Substitutions in a nanobody modelled against TusB

The target was the sulfurtransferase complex subunit TusB from Hahella.

Target sequence: MVLHIFNKGIRHRELLKTCAELIGPDDSLLLIEDGVIWAKEHRENALIQGLLDAGVKVYALKEDLMARGIAAADAIAIADYAQFVELTERHPRSVSWF

Starting nanobody, numbered sequentially: QVKLQESGGGLVQPGESLTLSCAVSVRSARPYIMGWYRQAPGKQREMVASISDAGITDYLDSVKGRFTVSRDNTKNTVKLQMNSLKPEDTAIYYCNAVLISEGKIQFYWGQGTQVTVSS

Backbone model:
Amino acid sequence: MVLHIFNKGIRHRELLKTCAELIGPDDSLLLIEDGVIWAKEHRENALIQGLLDAGVKVYALKEDLMARGIAAADAIAIADYAQFVELTERHPRSVSWF
Amino acid sequence: QVKLQESGGGLVQPGESLTLSCAVSVRSARPYIMGWYRQAPGKQREMVASISDAGITDYLDSVKGRFTVSRDNTKNTVKLQMNSLKPEDTAIYYCNAVLISEGKIQFYWGQGTQVTVSS
Repeated sequence: MVLHIFNKGIRHRELLKTCAELIGPDDSLLLIEDGVIWAKEHRENALIQGLLDAGVKVYALKEDLMARGIAAADAIAIADYAQFVELTERHPRSVSWF
Repeated sequence: QVKLQESGGGLVQPGESLTLSCAVSVRSARPYIMGWYRQAPGKQREMVASISDAGITDYLDSVKGRFTVSRDNTKNTVKLQMNSLKPEDTAIYYCNAVLISEGKIQFYWGQGTQVTVSS
């Protein structure tokens, strides 16, 4: 189980594509900072929708959504800071896509 | 290297106030989110308060209205003002910080400071 942490916005679609190609079936994706924009645009973004369709847990950090005024799509799990800490502790490994 | 140095704990009577402070020493990393956890004997660690780099705060429900978290980004310090303290607030309080550096994100914990509210 790997926690993938992604902090890049819309201009880094190729980085997200690489991330999505490497995510395993038991991995999770956590969107932080500018990366929370991807929680909003799931209809036009085959990358995020593809992960959701494959059953990958996709989270967006509540604090970053609030700071940017972004409403996450229903399928995206909203994680607060305590849940962020728990996610990093439950996954033996994490990978940062920064 | 990264060091978290806590201060401000102690023994107080119910209804009194304490201010906890934590200085985060960083060189090549930036503080992202900082906060305070607590753990009482025999209980699970719980998040008390957090504050993001944009100033978004969050609090444990039982401390809302009594505790206030703040940060000074110039000094990389986080503080917890604790008012109207109750015996149930007795715990070791840990400073916690998430730092972002080149290519990674890391969590750091202080050694903890004891807060005891007499019953």

All structures and binding effects described here came from computation, not measurement.

The interaction between the target and the N96S mutant was predicted to be unaffected. In CDR3, serine kept asparagine's hydrogen bond to target Y81 but not its packing, and binder I100 lost contact with target F98. The starting design remained the current lead.

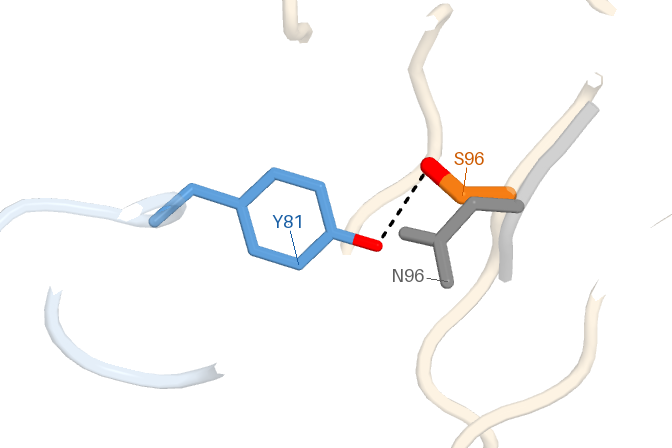
N96S beside target Y81, with the old side chain gray, the new one orange and target residues blue. In every panel, a dashed line is a polar contact in that particular model; the text counts only contacts that most of the models share.

The D53E mutant showed poorer predicted binding. In CDR2, D53 lay near the like charges of target E33 and D64, whereas glutamate lay near E33 only. These contacts did not explain the decline.

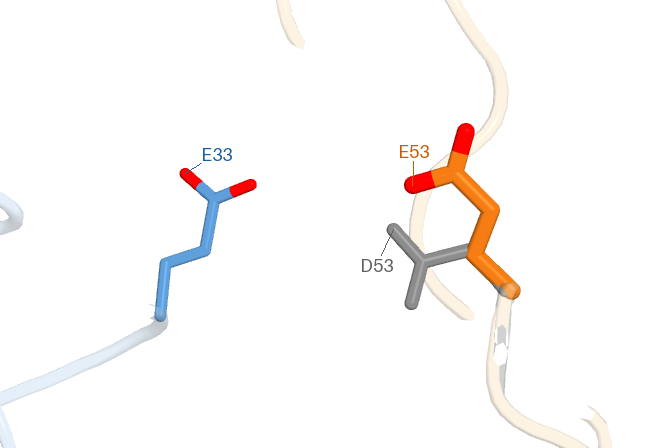
D53E with target E33.

As for R30F/S101G/F107A, the binder was predicted to bind far worse. CDR1 lost the salt bridge from R30 to target E33. In CDR3, A107 only grazed the target where phenylalanine had packed against F84, V85 and T88, and G101 lost a faint contact with target F98. The lost charge pair and aromatic packing were plausible causes, though neither was isolated.

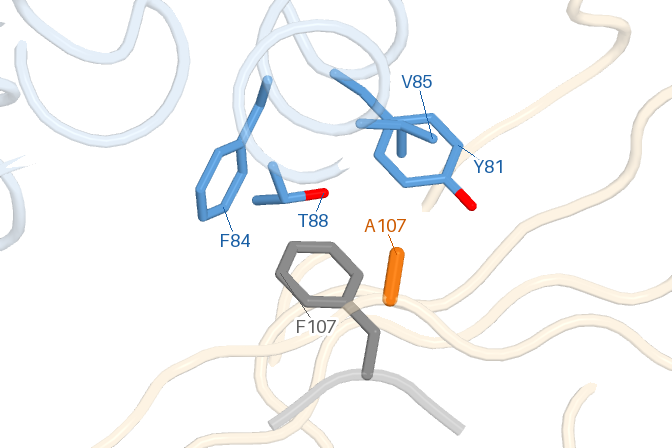
F107A with target Y81, F84, V85 and T88.

For S52R/N96Q/S101D, predicted affinity fell far below that of the current lead. The nanobody adopted a different pose. Position 52 in CDR2 left target E63, its arginine hydrogen bonding to the backbone of target T88 and H91. Binder Q96 bonded to target S96 instead of Y81, and D101 had no stable partner.

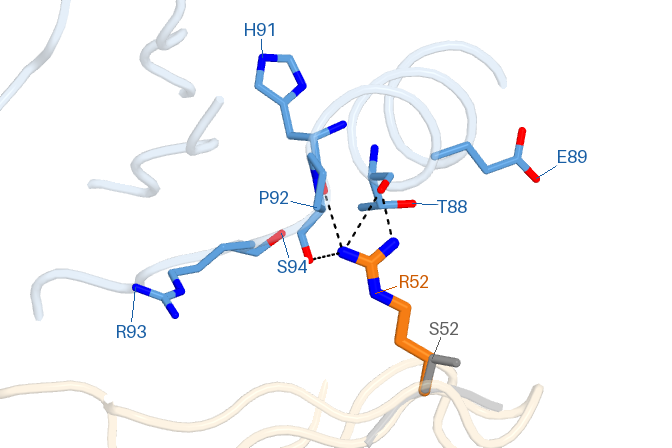
S52R with target T88, E89, H91, P92, R93 and S94, the old binder superposed on the new pose.

The interaction between the target and the I56M mutant was predicted to suffer. Both side chains packed from CDR2 against target E63, M66 and A67, so the contacts gave no clear reason. Flexible methionine may have suited this helical surface less than branched isoleucine.

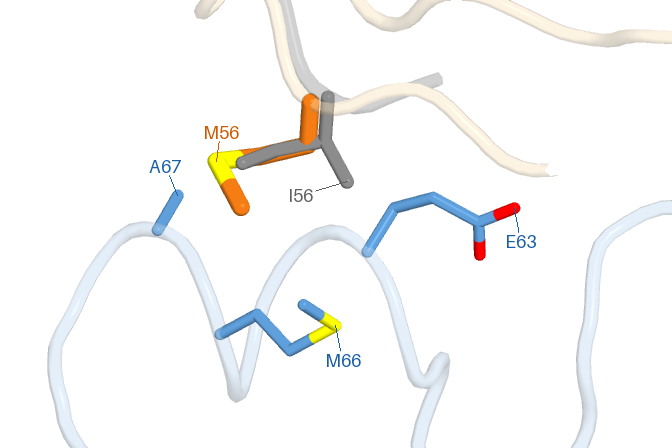
I56M with target E63, M66 and A67.

The I33T mutant showed far poorer predicted binding. Threonine in CDR1 still packed against target Y81, but neighboring binder Y32 lost contact with target I32. A smaller, more polar side chain probably complemented the Y81 ring less well.

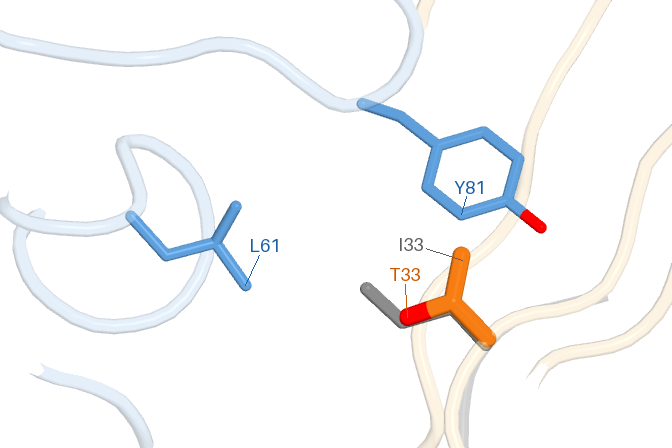
I33T with target L61 and Y81.

As for V98W, the binder was expected to bind about as well as before. In CDR3, tryptophan extended valine's packing from target Y81 and F84 to V85 and T88. Binder F107, however, gave up F84 and T88 while gaining Y81, suggesting that the rings competed for the same surface.

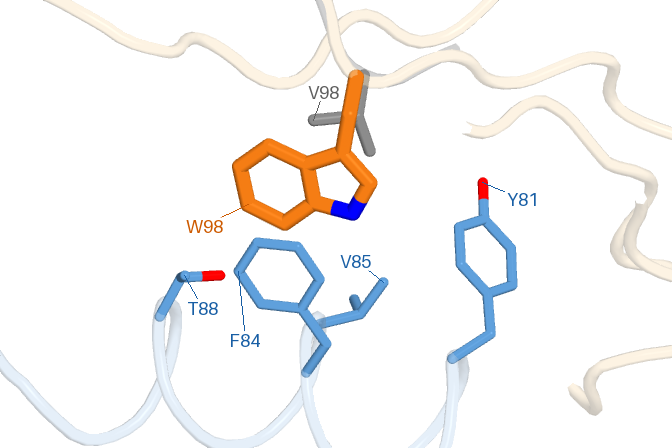
V98W with target Y81, F84, V85 and T88.

For I105L, predicted affinity improved over the current lead. Leucine in CDR3 kept the packing against target F84 and F98 and also reached I5, while binder F107 gained contact with Y81. Moving the branch point outward may have fitted this hydrophobic patch better. This mutant became the current lead.

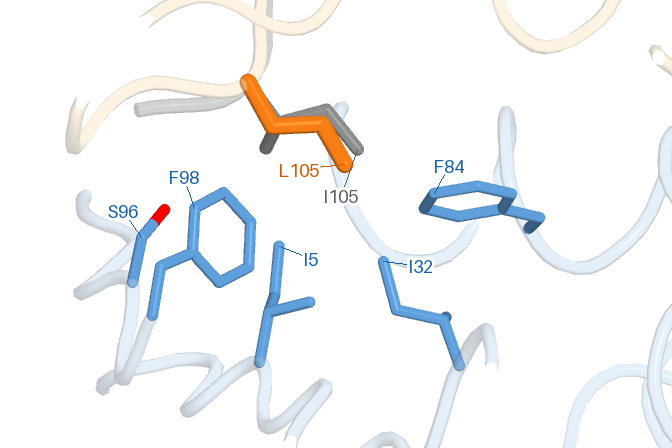
I105L with target I5, I32, F84, S96 and F98.

The interaction between the target and the I33Q/S50P/I56V mutant was predicted to suffer greatly. No reliable pose emerged. Previously, binder I33 and S50 (CDR2) had packed against target Y81, and I56 against E63, M66 and A67. Polar glutamine or backbone-constraining proline could have disrupted the fit around Y81.

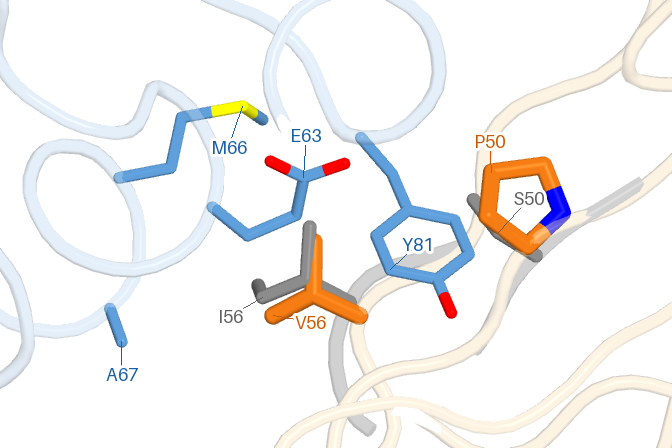
I56V and S50P with target E63, M66, A67 and Y81, the mutant superposed on the earlier pose.

The S50K/S101F/L105P mutant showed much poorer predicted binding. It too could not be placed with confidence. Binder S101 had lacked a steady contact, but lysine brought length and charge beside target Y81, and proline replaced the leucine covering I5, F84 and F98. Their separate effects were unresolved.

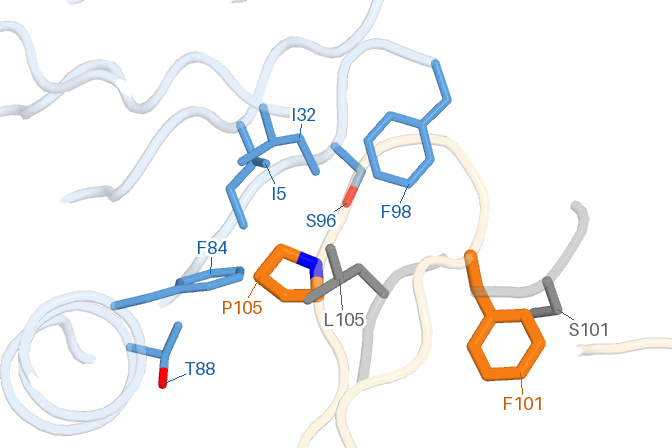
L105P and S101F with target I5, I32, F84, T88, S96 and F98, the mutant superposed on the earlier pose.

As for V98A/S101G/K104T, the binder was predicted to bind better. A98 gave up valine's contact with target F84, but still packed against Y81 and gained a backbone hydrogen bond to it, perhaps by letting CDR3 approach more closely. Position 101 remained without a steady partner, and T104, like lysine, only brushed target S96 and F98. A salt bridge from binder D58 to target K62 was lost. No substitution could be credited alone, and all three were carried forward in the current lead.

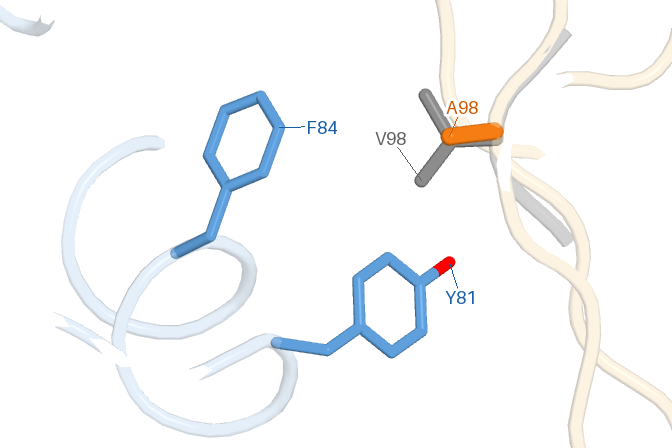
V98A with target Y81 and F84.

For I56Y/N96M/A98V, predicted affinity dropped far below that of the current lead. Neither M96 nor V98 kept its predecessor's hydrogen bond to target Y81, and V98 packed against F84 instead. Y56 lost target A67, and binder F107 lost Y81 and V85. The weakened hold on Y81 probably contributed.

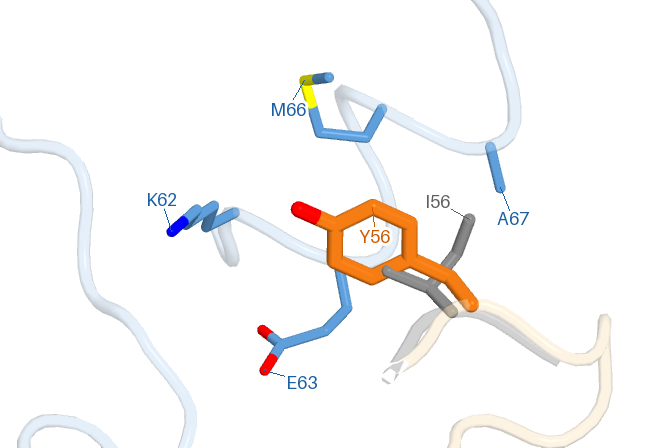
I56Y with target K62, E63, M66 and A67.

The interaction between the target and the A54L/I56V/D58S mutant was predicted to be essentially unaffected. In CDR2, L54 packed against target A67, which alanine had only grazed, and V56 kept isoleucine's partners. S58 removed a negative charge near target E63 and D80, but binder S52 lost its packing against E63. Gains and losses may have cancelled, and the current lead was kept.

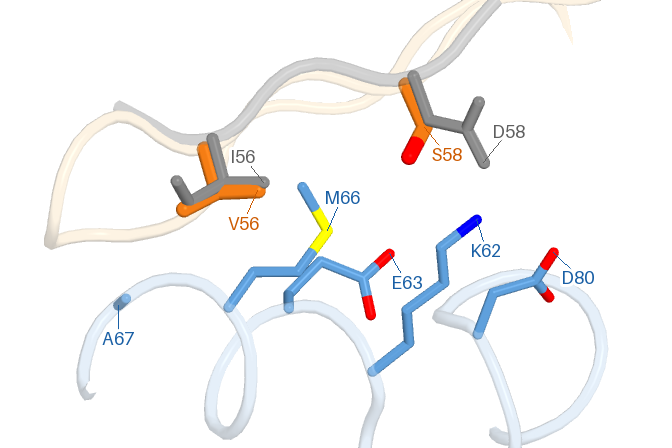
I56V and D58S with target K62, E63, M66, A67 and D80.

The S52T/D58S/F107I mutant showed roughly unchanged predicted binding. T52 still packed against target E63, and S58 again removed a like charge. I107 kept target F84, V85 and T88 but not Y81, suggesting that an aliphatic side chain could cover much of this surface. Binder Y32 and S50 lost target L61 and Y81, respectively.

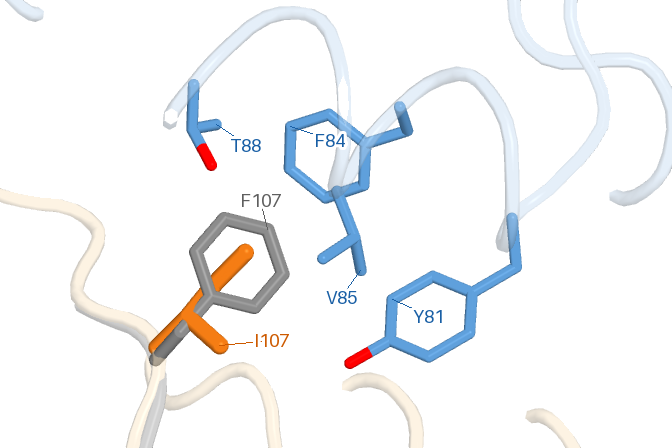
F107I with target Y81, F84, V85 and T88.

As for S50D, the binder was predicted to bind far worse. Serine had packed against target Y81, whereas aspartate made no lasting contact. Binder Y32 also lost target L61, and S52 lost E63. A carboxylate was probably costly to bury against an aromatic ring on this acidic face.

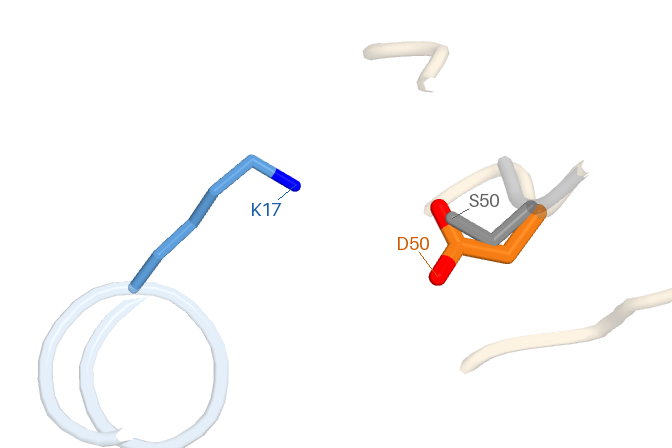
S50D with target K17, the old binder superposed on the new pose.

For Y32V/D58E/F107A, predicted affinity was greatly diminished relative to the current lead. No dependable pose was found. Binder Y32 had packed against target I32, E33, L61 and D64 and hydrogen bonded to D64, while F107 had covered Y81, F84, V85 and T88. Shrinking both aromatic residues likely removed important packing, and E58 retained the negative charge that had lain near target E63 and D80.

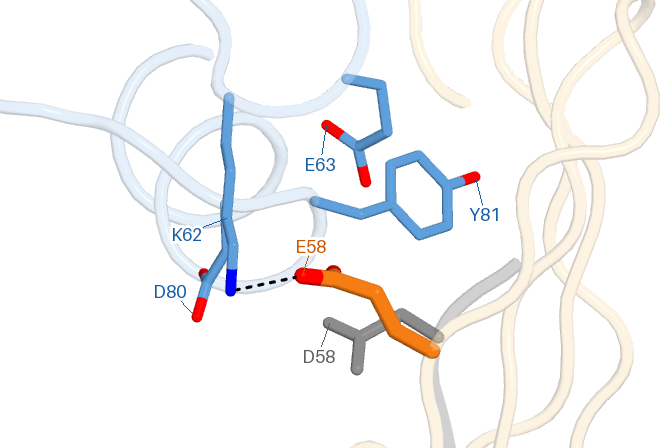
D58E with target K62, E63, D80 and Y81.

The interaction between the target and the Y32W/D53R/F107I mutant was predicted to suffer. W32 kept tyrosine's contacts, including the hydrogen bond to target D64, and added F84. R53 removed the like charge near target E33 and D64 but found no steady partner. I107 lost target Y81, and binder S52 lost E63. These changes did not single out a cause.

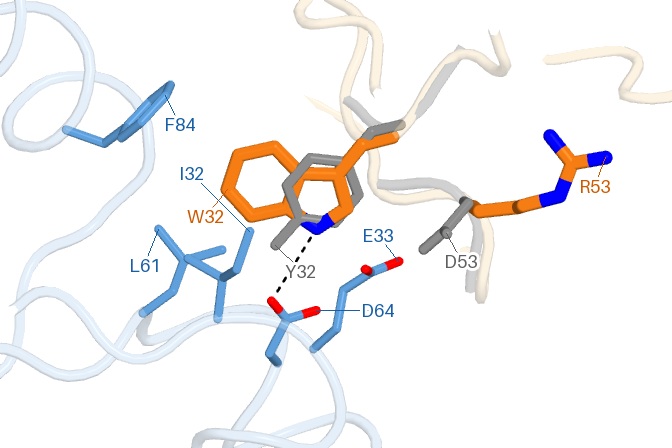
Y32W and D53R with target I32, E33, L61, D64 and F84.

The best design overall carried V98A, S101G, K104T and I105L, all in CDR3. It was predicted to bind far better than the starting nanobody, with a confidently modelled interface.

Final sequence: QVKLQESGGGLVQPGESLTLSCAVSVRSARPYIMGWYRQAPGKQREMVASISDAGITDYLDSVKGRFTVSRDNTKNTVKLQMNSLKPEDTAIYYCNAALIGEGTLQFYWGQGTQVTVSS

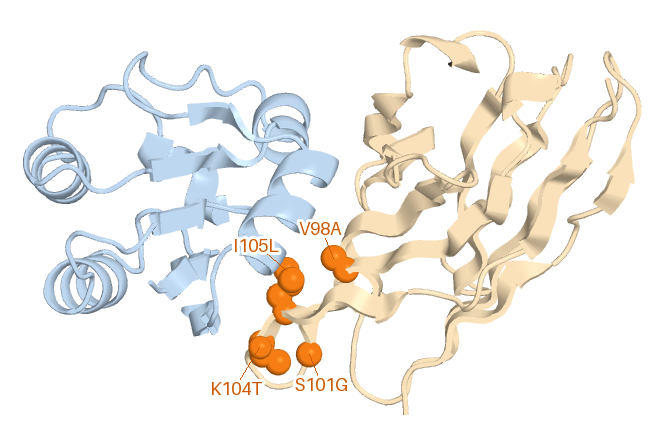
The final complex, with the target pale blue, the binder pale orange and side chains differing from the start as orange spheres.

Overall, the predictions favored a close fit around target Y81, with hydrophobic isoleucine at binder position 33, small uncharged serine at 50, and hydrogen bonds from the side chain of 96 and the backbone of A98. On the adjoining nonpolar surface of target F84, V85, T88 and F98, they favored leucine at binder position 105 and a sizable hydrophobic residue at 107. Branched aliphatic residues at binder position 56 appeared to suit target E63, M66 and A67. The best model also retained binder Y32 against target D64, and salt bridges from binder R30 and framework R45 to target E33 and E89.

The predictions disfavored threonine at binder position 33, aspartate at 50, glutamate at 53 and methionine at 56. Combinations containing proline at 50 or 105, or alanine at 107, also fared badly. Neither added bulk at 98 nor mutants removing the like charges at 53 or 58 brought a predicted gain.